# Minibinder mutations against fumarate reductase iron-sulfur subunit

The target was a bacterial fumarate reductase iron-sulfur subunit.

Target sequence: MNLKISKYDPSVDSAAKLITVSVTYTDKMTVLEAIQFAHETTPIAFDYSCRGRACGRCAVMLDGKPVLACITPITNATHTIEPLTGQPVIRDLIVDKREAHNSITARYRRTRSTSMTDVEFNTTYDTNVIDQINAIEWCTRCTVCTAGCPAYKANPSTFVGPAEMLAIAYRFYDPYDEGNRVVDAVQAGLWNCIMCGQCDNLCPQKEIKRVTQIWKDLRAAATAAGYPNPNA

Starting binder sequence: GKHFEDPMFTIKMLKRPIQKRIYFLFRKAYEVKKNAKDDDDEEAKKEIEKLLEEIEELEEIVDRLNSLTIEEFEEIFVNN

In silico complex, binder last:
Amino acid sequence: MNLKISKYDPSVDSAAKLITVSVTYTDKMTVLEAIQFAHETTPIAFDYSCRGRACGRCAVMLDGKPVLACITPITNATHTIEPLTGQPVIRDLIVDKREAHNSITARYRRTRSTSMTDVEFNTTYDTNVIDQINAIEWCTRCTVCTAGCPAYKANPSTFVGPAEMLAIAYRFYDPYDEGNRVVDAVQAGLWNCIMCGQCDNLCPQKEIKRVTQIWKDLRAAATAAGYPNPNA
Amino acid sequence: GKHFEDPMFTIKMLKRPIQKRIYFLFRKAYEVKKNAKDDDDEEAKKEIEKLLEEIEELEEIVDRLNSLTIEEFEEIFVNN
């Protein structure tokens, strides 16, 4: 099996290049195992930790598709393995996740000025809202969804992408958040989304599996708040 | 080791049981409100207030975990 792996040393290279590494295929081999075997003969910088979809460090592009390498089976064929798109490449397959993580983290912060016990409990809060908050908690901020988002790829300066938008949605569903999360979503590029469903298809966390519905909820709320789709 | 050293895995492991408790307490508060005699049911109001106090304490922990930058995480969990 031949792997075409991105090789990049910023101290000597002006651009990344693909190198071909021969790896002996074994049945049920993962992309991560294939990279590890390639590394035994040809040093490749790559990242992983948990090996079980819980951390996101192993995220790469496999034949142009963003995946978690640790849980993705590889076939006995020629494959191209490149750094996850949307973040600066440090070396080979390693990207700098700091800026994306910190931007997403800022969206998760609750905005409130008073205790929850000082506010009358709102009976309009329902189990569907709780279920959406609970689902979004599964997100590991791996940014696989953003790397595969066509709307993000087309307009990265005006759309934050699905990973960061999920953090906005988390607080949108929070009945005690005092921020204006609908406005945040619109300003972050909510209306750039084309409702294609790729973020749900690509997400490694099967427990979420409702990202498209979350977008529908935000879009309905934005319309009701006087921020309708400008492209309609 | 490997999964306990990763920031996102460590944060997920710490948050998950807390978020389950928050979810349970919110559902309980909703049930108390639904079963209240009327909007002036003082026993129901008192019980809901107690549940919200616990939720608030737990959510401050989750908010702190959700708000850690990679650098802050490394300072707390990896480099110390």

All structures and binding outcomes here were predicted by a model, and none was measured.

1. K33L/L52S/I70L changed one residue in each of the binder's three helices. The starting design could not be placed reliably on the target, so the old side chains had no known partners. In a word, predicted binding was worse. The mutant had no reliable placement either, leaving no contacts to explain the result, and the starting sequence remained the working design.

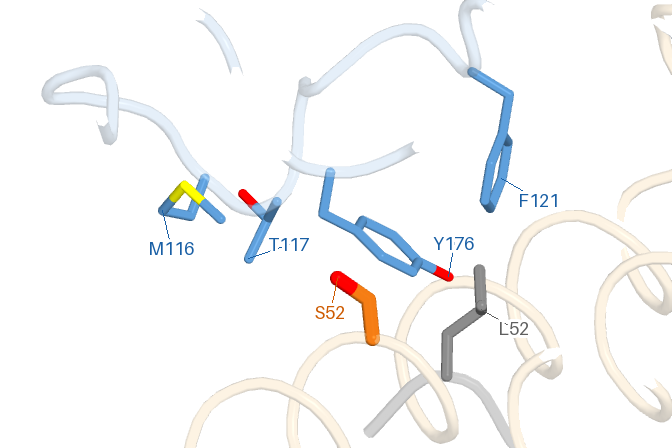
The L52S site near target M116, T117, F121 and Y176, with the old side chain gray, the new one orange and target residues blue, as in all close-ups. These views use one predicted model apiece and draw its polar contacts as dashes; some don't hold up in repeat predictions, and the text doesn't count them.

2. M8G/F9H/K15R/R16G altered four residues of binder helix 1, none with established contacts. Modelled with the target, this mutant seemed a weaker binder than the working design and was dropped. Its position was still uncertain. Two new glycines could have destabilized the helix, but their effect was not separated from that of the other mutations.

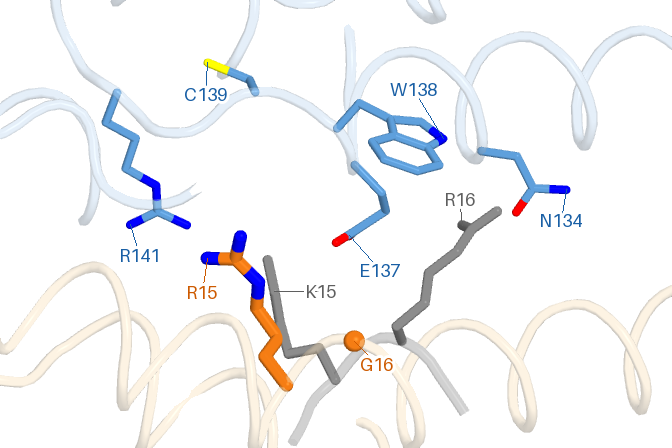
K15R and R16G, with target N134, E137, W138, C139 and R141.

3. E56D shortened an acidic side chain in binder helix 2, again at a site with no known partner. The mutation was predicted to leave the binder about as potent as the working design. No dependable binding mode emerged, so the comparison said little about this position, and the mutation was not kept.

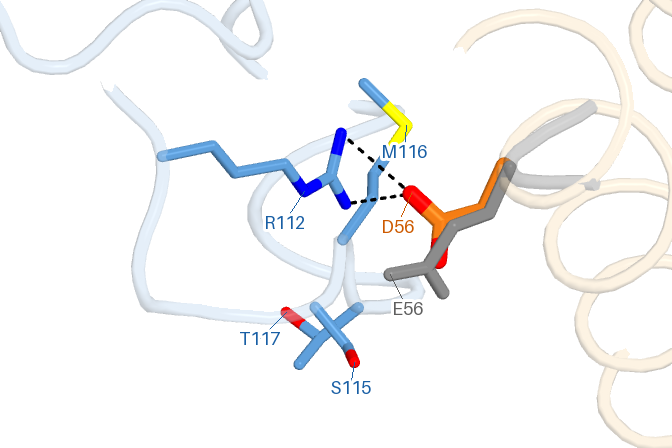
E56D, with target R112, S115, M116 and T117.

4. Q19F replaced a polar residue in binder helix 1, whose contacts were unknown, with an aromatic one. The computed result was likely tighter binding, and this mutant became the working design. The binder now had a well-defined position, with F19 lying against I133, N134 and E137 on a target helix. The ring probably supplied a hydrophobic anchor, covering the isoleucine and the carbon portions of its polar neighbors better than glutamine could.

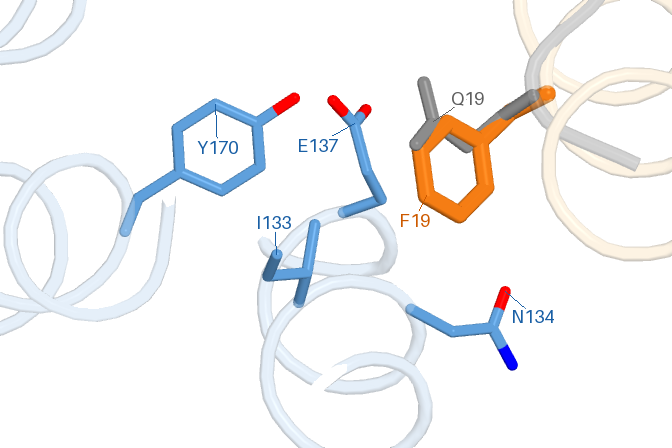
Q19F, with target I133, N134, E137 and Y170.

5. E56N removed the charge from a helix 2 glutamate that lay against target S115 and M116, hydrogen bonding to S115 and the M116 backbone. Benchmarked against the working design, the mutant ranked about equally for predicted binding and was not adopted. N56 kept only the contact with M116. Elsewhere, binder K12 and D63 gained hydrogen bonds to the backbones of target W138 and R110, while contacts with target T117 and T123 disappeared. The glutamate's bonds appeared dispensable, or else were compensated.

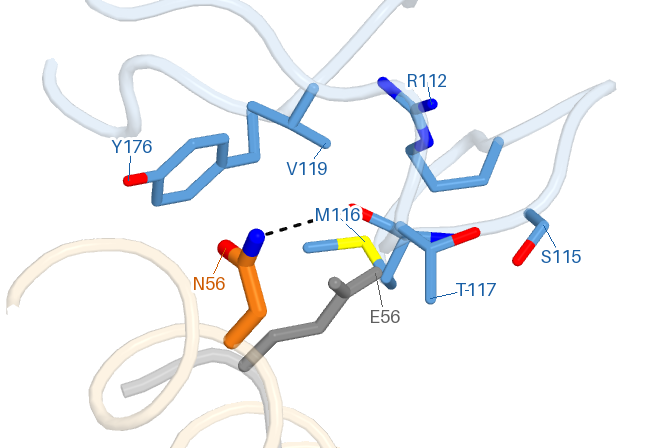
E56N, with target R112, S115, M116, T117, V119 and Y176.

6. Y23W/I48V/L52K changed binder helices 1 and 2. Y23 had rested on target I130 and N134 and hydrogen bonded to D131, while binder I48 and L52 both touched target F121. By the model's reckoning the mutant bound more weakly, so the working design stood. W23 touched target T124 and I130 and bonded to N134 instead of D131. V48 had no consistent partner, whereas K52 stayed on F121 and added a salt bridge to target D118. The shorter valine or the displaced hydrogen bond might have been costly, but neither was tested alone.

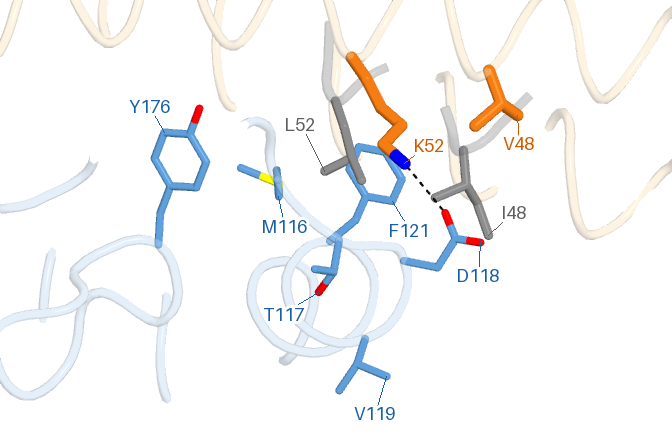
L52K and I48V, with target M116, T117, D118, V119, F121 and Y176.

7. I48Y put a large aromatic side chain where the binder's helix 2 isoleucine met target F121. The one-word summary of the prediction was worse, and I48 was retained. The model could no longer place the binder with confidence. Tyrosine may have fitted poorly at this nonpolar contact, possibly because its hydroxyl lacked a partner, though there was no reliable structure to check.

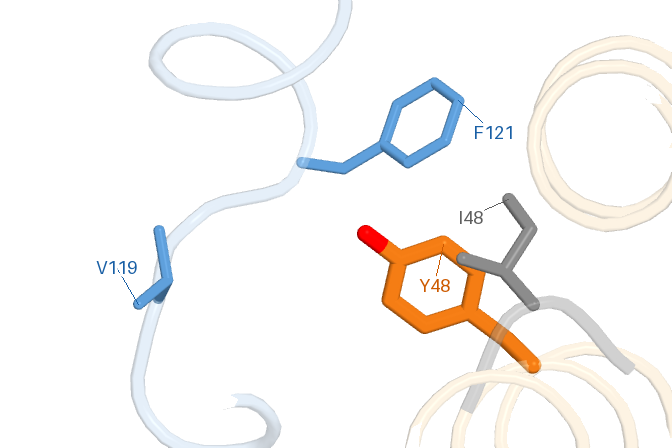
I48Y, with target V119 and F121.

8. D6F/F26P/S67A changed three interface residues. D6, in a binder loop, had touched target C55, formed a salt bridge with R57 and bonded through its backbone to S49. F26 in helix 1 had contacted target M116, Y125, I130 and Y176, and the backbone of S67 in helix 2 had bonded to target R109. In the modelled complex the mutant seemed a far weaker binder, and it was discarded. It had no dependable position. Proline would be expected to disrupt helix 1 as well as remove a well-packed ring, but losing the D6 charge could also have mattered.

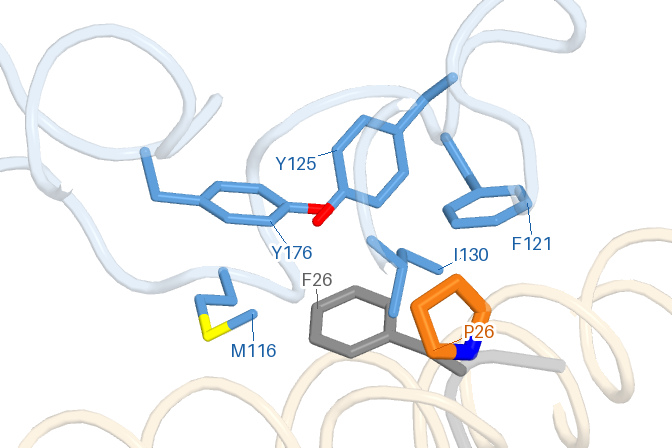
F26P, with the mutant laid onto the earlier design's pose beside target M116, F121, Y125, I130 and Y176.

9. F19E/R27I/E60T replaced the binder ring that sat on target I133, N134 and E137, a helix 1 arginine touching target T127, and a helix 2 glutamate that only grazed target R112. The prediction was a binder far less potent than the working design, which stayed unchanged. The binding mode again became uncertain. F19E was a plausible cause, since it exchanged the apparent anchor for a negative charge beside target E137, but it was not tested separately.

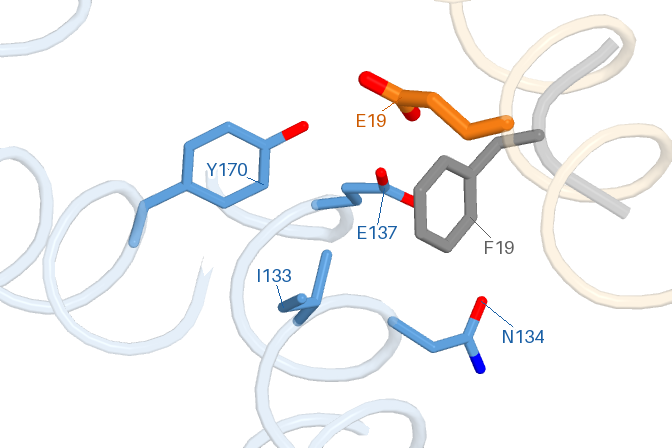
F19E, with target I133, N134, E137 and Y170.

10. A29L enlarged a small helix 1 residue that sat against target F121. Binding was computed to be likely looser than for the working design, and alanine stayed. Despite its size, L29 made no lasting contact with the target. Binder F26 also lost target M116, and binder K33 and E49 lost target T123 and T117, although binder Y30 picked up target T127. Leucine probably crowded a close fit and nudged the neighboring residues away.

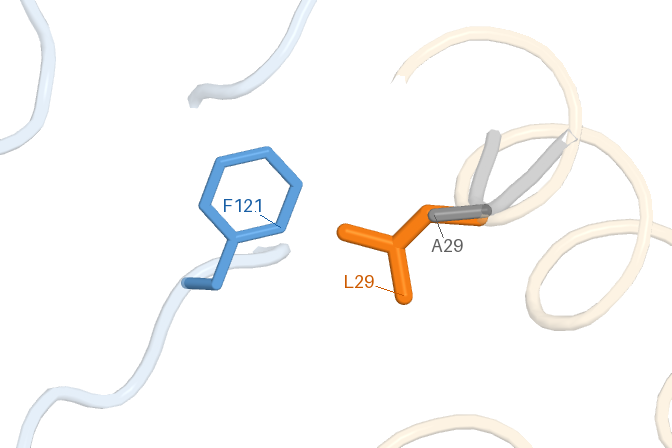
A29L, with target F121.

11. R27E reversed the charge of the helix 1 residue touching target T127. Set against the working design, it ranked lower for predicted binding and was rejected. E27 found no stable partner, while binder K33 and L52 gained contacts with target N122 and M116. Arginine's longer reach may have helped, or an acid may have been unwelcome near target D126 and D131. The contacts did not distinguish these explanations.

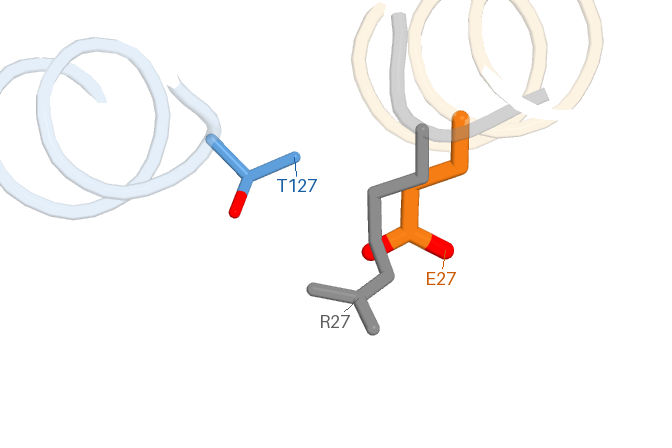
R27E, with target T127.

12. I48F offered target F121 an aromatic neighbor in place of the helix 2 isoleucine. The model judged the mutant about as good a binder as the working design, and it was not carried forward. F48 kept the F121 contact, with some reshuffling around target T117, T123 and T127. A ring evidently could fit here, which suggested that the difficulty with I48Y lay in its hydroxyl.

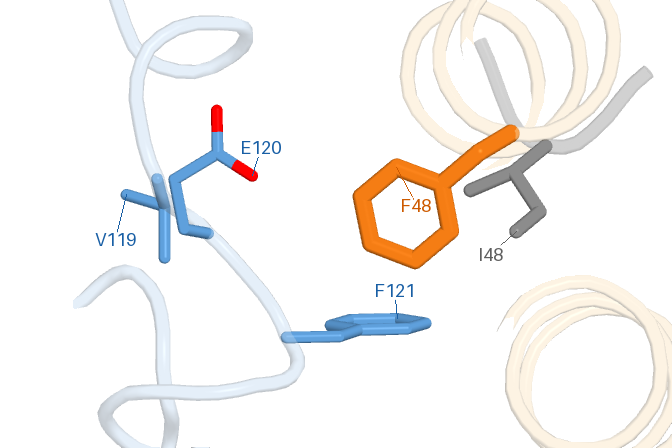
I48F, with target V119, E120 and F121.

13. K12F/L52K/E56D combined one mutation in helix 1 with two in helix 2. Binder K12 had touched target A54 and W138 and hydrogen bonded to Q205. L52 had rested on target F121, and E56 had bonded to target S115 and the M116 backbone. Predicted binding was, in short, far better, and the mutant became the working design. F12 lay against target A54, W138 and T140. K52 touched target M116 and F121 and took over the bond to the M116 backbone, while D56 bonded to target Y176. A ring probably suited the largely nonpolar W138 patch, and lysine could pack with its stem while bonding with its tip. No single mutation could be credited. L52K had also appeared in a mutant predicted to be weaker, and E56D had been tried alone only before the binder had a defined position.

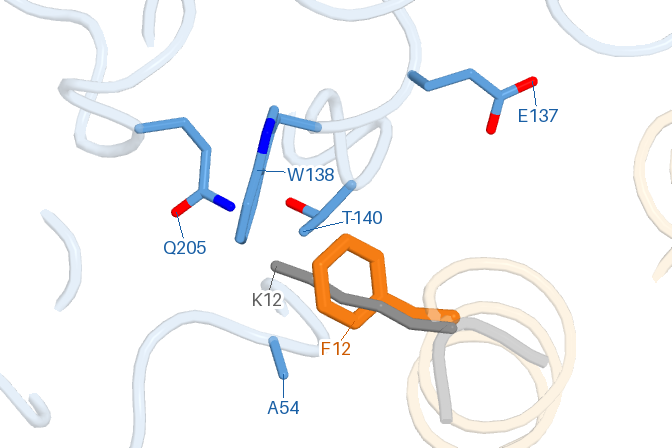
K12F, with target A54, E137, W138, T140 and Q205.

14. E72Y replaced a helix 3 glutamate that formed a salt bridge with target R109. Modelled in the complex, the mutant appeared to bind more weakly than the working design and was set aside. The binder shifted, and Y72 only brushed target R57. Binder D6 lost its own salt bridge to R57, bonding instead to target S49 and the C50 backbone. The loss of both charge pairs probably outweighed the new hydrogen bonds.

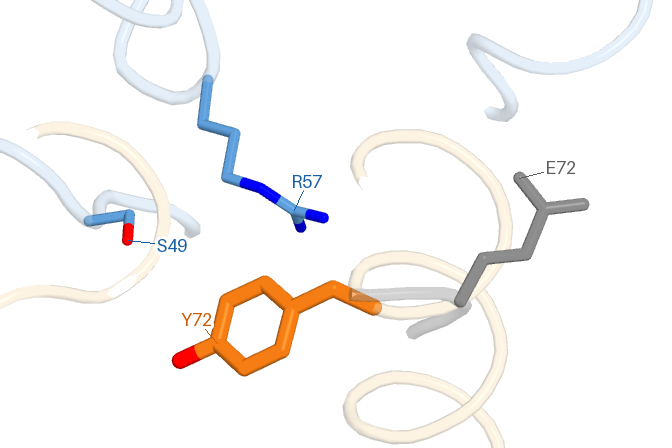
E72Y, with the old binder laid onto the new pose beside target S49 and R57.

15. M8N/Y30K/E59D/L68M was spread across the binder. In helix 1, M8 had touched target C55, H101 and R141, and Y30 had touched target T127. E59 in helix 2 had paired with target R110 and lain against Y176, and the backbone of loop residue L68 had bonded to target H101. The mutations were predicted to make the binder more potent, and all four entered the working design. N8 hydrogen bonded to target H101, and K30 lay along target Y125 and bonded to N128. D59 preserved the glutamate's contacts, while M68 only skimmed target T105. Binder K33 also reached Y125. The new polar bonds and fuller coverage of Y125 may have accounted for the gain, but the individual contributions were unresolved.

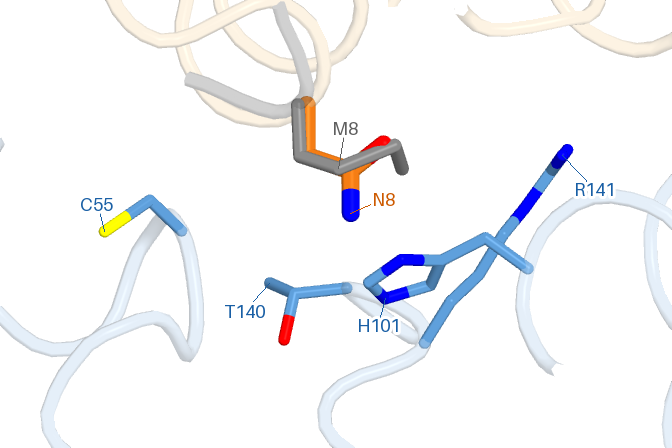
M8N, with target C55, H101, T140 and R141.

16. F9L removed a helix 1 ring that rested on the target loop residues C50, A54 and C55. The calculation put binding likely on par with the working design, which kept F9. L9 touched the same residues, suggesting that this patch did not require an aromatic side chain.

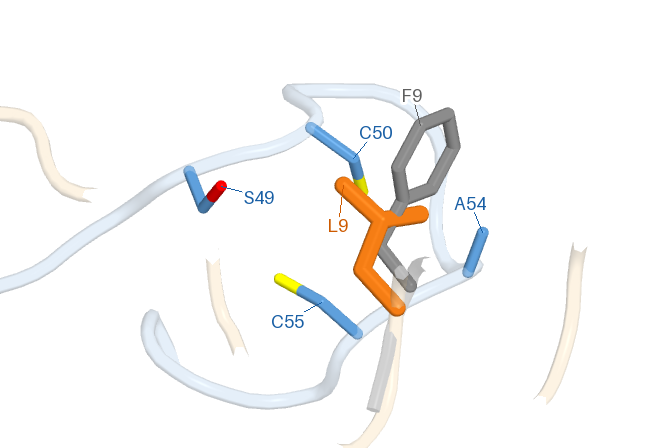
F9L, with target S49, C50, A54 and C55.

17. K15R exchanged basic residues at a helix 1 site that formed a salt bridge with target E137 and bonded to its backbone. Compared with the working design, the mutant ranked about level for predicted binding, and lysine stayed. R15 kept both interactions and added a bond to the target C139 backbone, but it also approached the positively charged target R141. The extra bond and the repulsion may have cancelled.

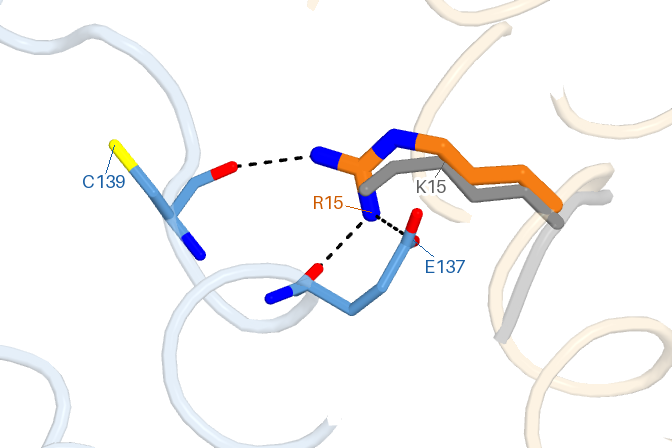
K15R, with target E137 and C139.

18. F9E introduced an acid where the binder's phenylalanine touched target C50, A54 and C55. By the model's estimate it bound about as well as the working design, and it was not adopted. E9 still touched both cysteines and gained a hydrogen bond to target S49, but lost A54. Binder D56 also lost its backbone bond to target Y176. Together with F9L, this suggested a tolerant site where a polar bond could substitute for some packing.

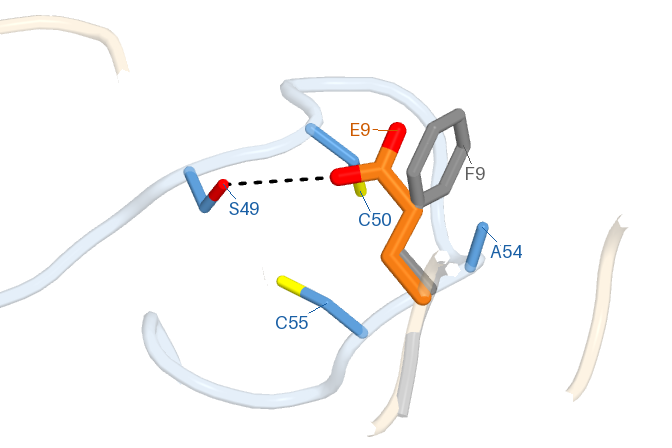
F9E, with target S49, C50, A54 and C55.

The best design overall was mutant 15, carrying M8N/K12F/Q19F/Y30K/L52K/E56D/E59D/L68M. It was predicted to bind far better than the start, with a confidently modelled interface.

Final binder sequence: GKHFEDPNFTIFMLKRPIFKRIYFLFRKAKEVKKNAKDDDDEEAKKEIEKLKEEIDELDEIVDRLNSMTIEEFEEIFVNN

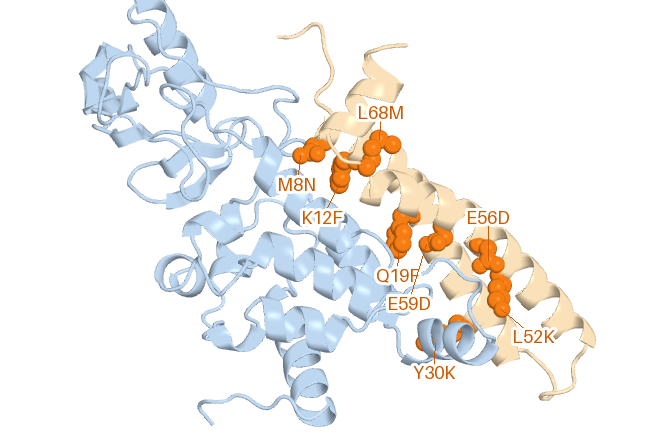
The whole final complex, with the target pale blue, the binder pale orange and side chains that differ from the start shown as orange spheres.

The predictions favored an aromatic face on binder helix 1. F19 on target I133, N134 and E137 had the clearest support, as the only single mutation to improve predicted binding. Flanking it, F12 covered target W138 and T140, Y23 contacted target I130, D131 and N134, and F26 lay among target M116, F121, T124, Y125 and I130. Around target F121, the model favored a small residue at binder position 29 and isoleucine or phenylalanine at 48.

Polar contacts surrounded this core in the best design, though most were not tested individually. Binder acids D6, D59, D63 and E74 met target R57, R110, R171 and R98, while binder K15 and K52 paired with target E137 and D118. Binder N8, K30 and D56 hydrogen bonded to target H101, N128 and Y176. Binder position 9 accepted phenylalanine, leucine or glutamate, and position 15 accepted lysine or arginine.

The predictions disfavored leucine at binder position 29, tyrosine at 48, an acid at 27 and replacing E72 with tyrosine. The largest predicted losses came from combinations that included F19E or F26P, which argued for keeping both rings and the helix that carried them intact.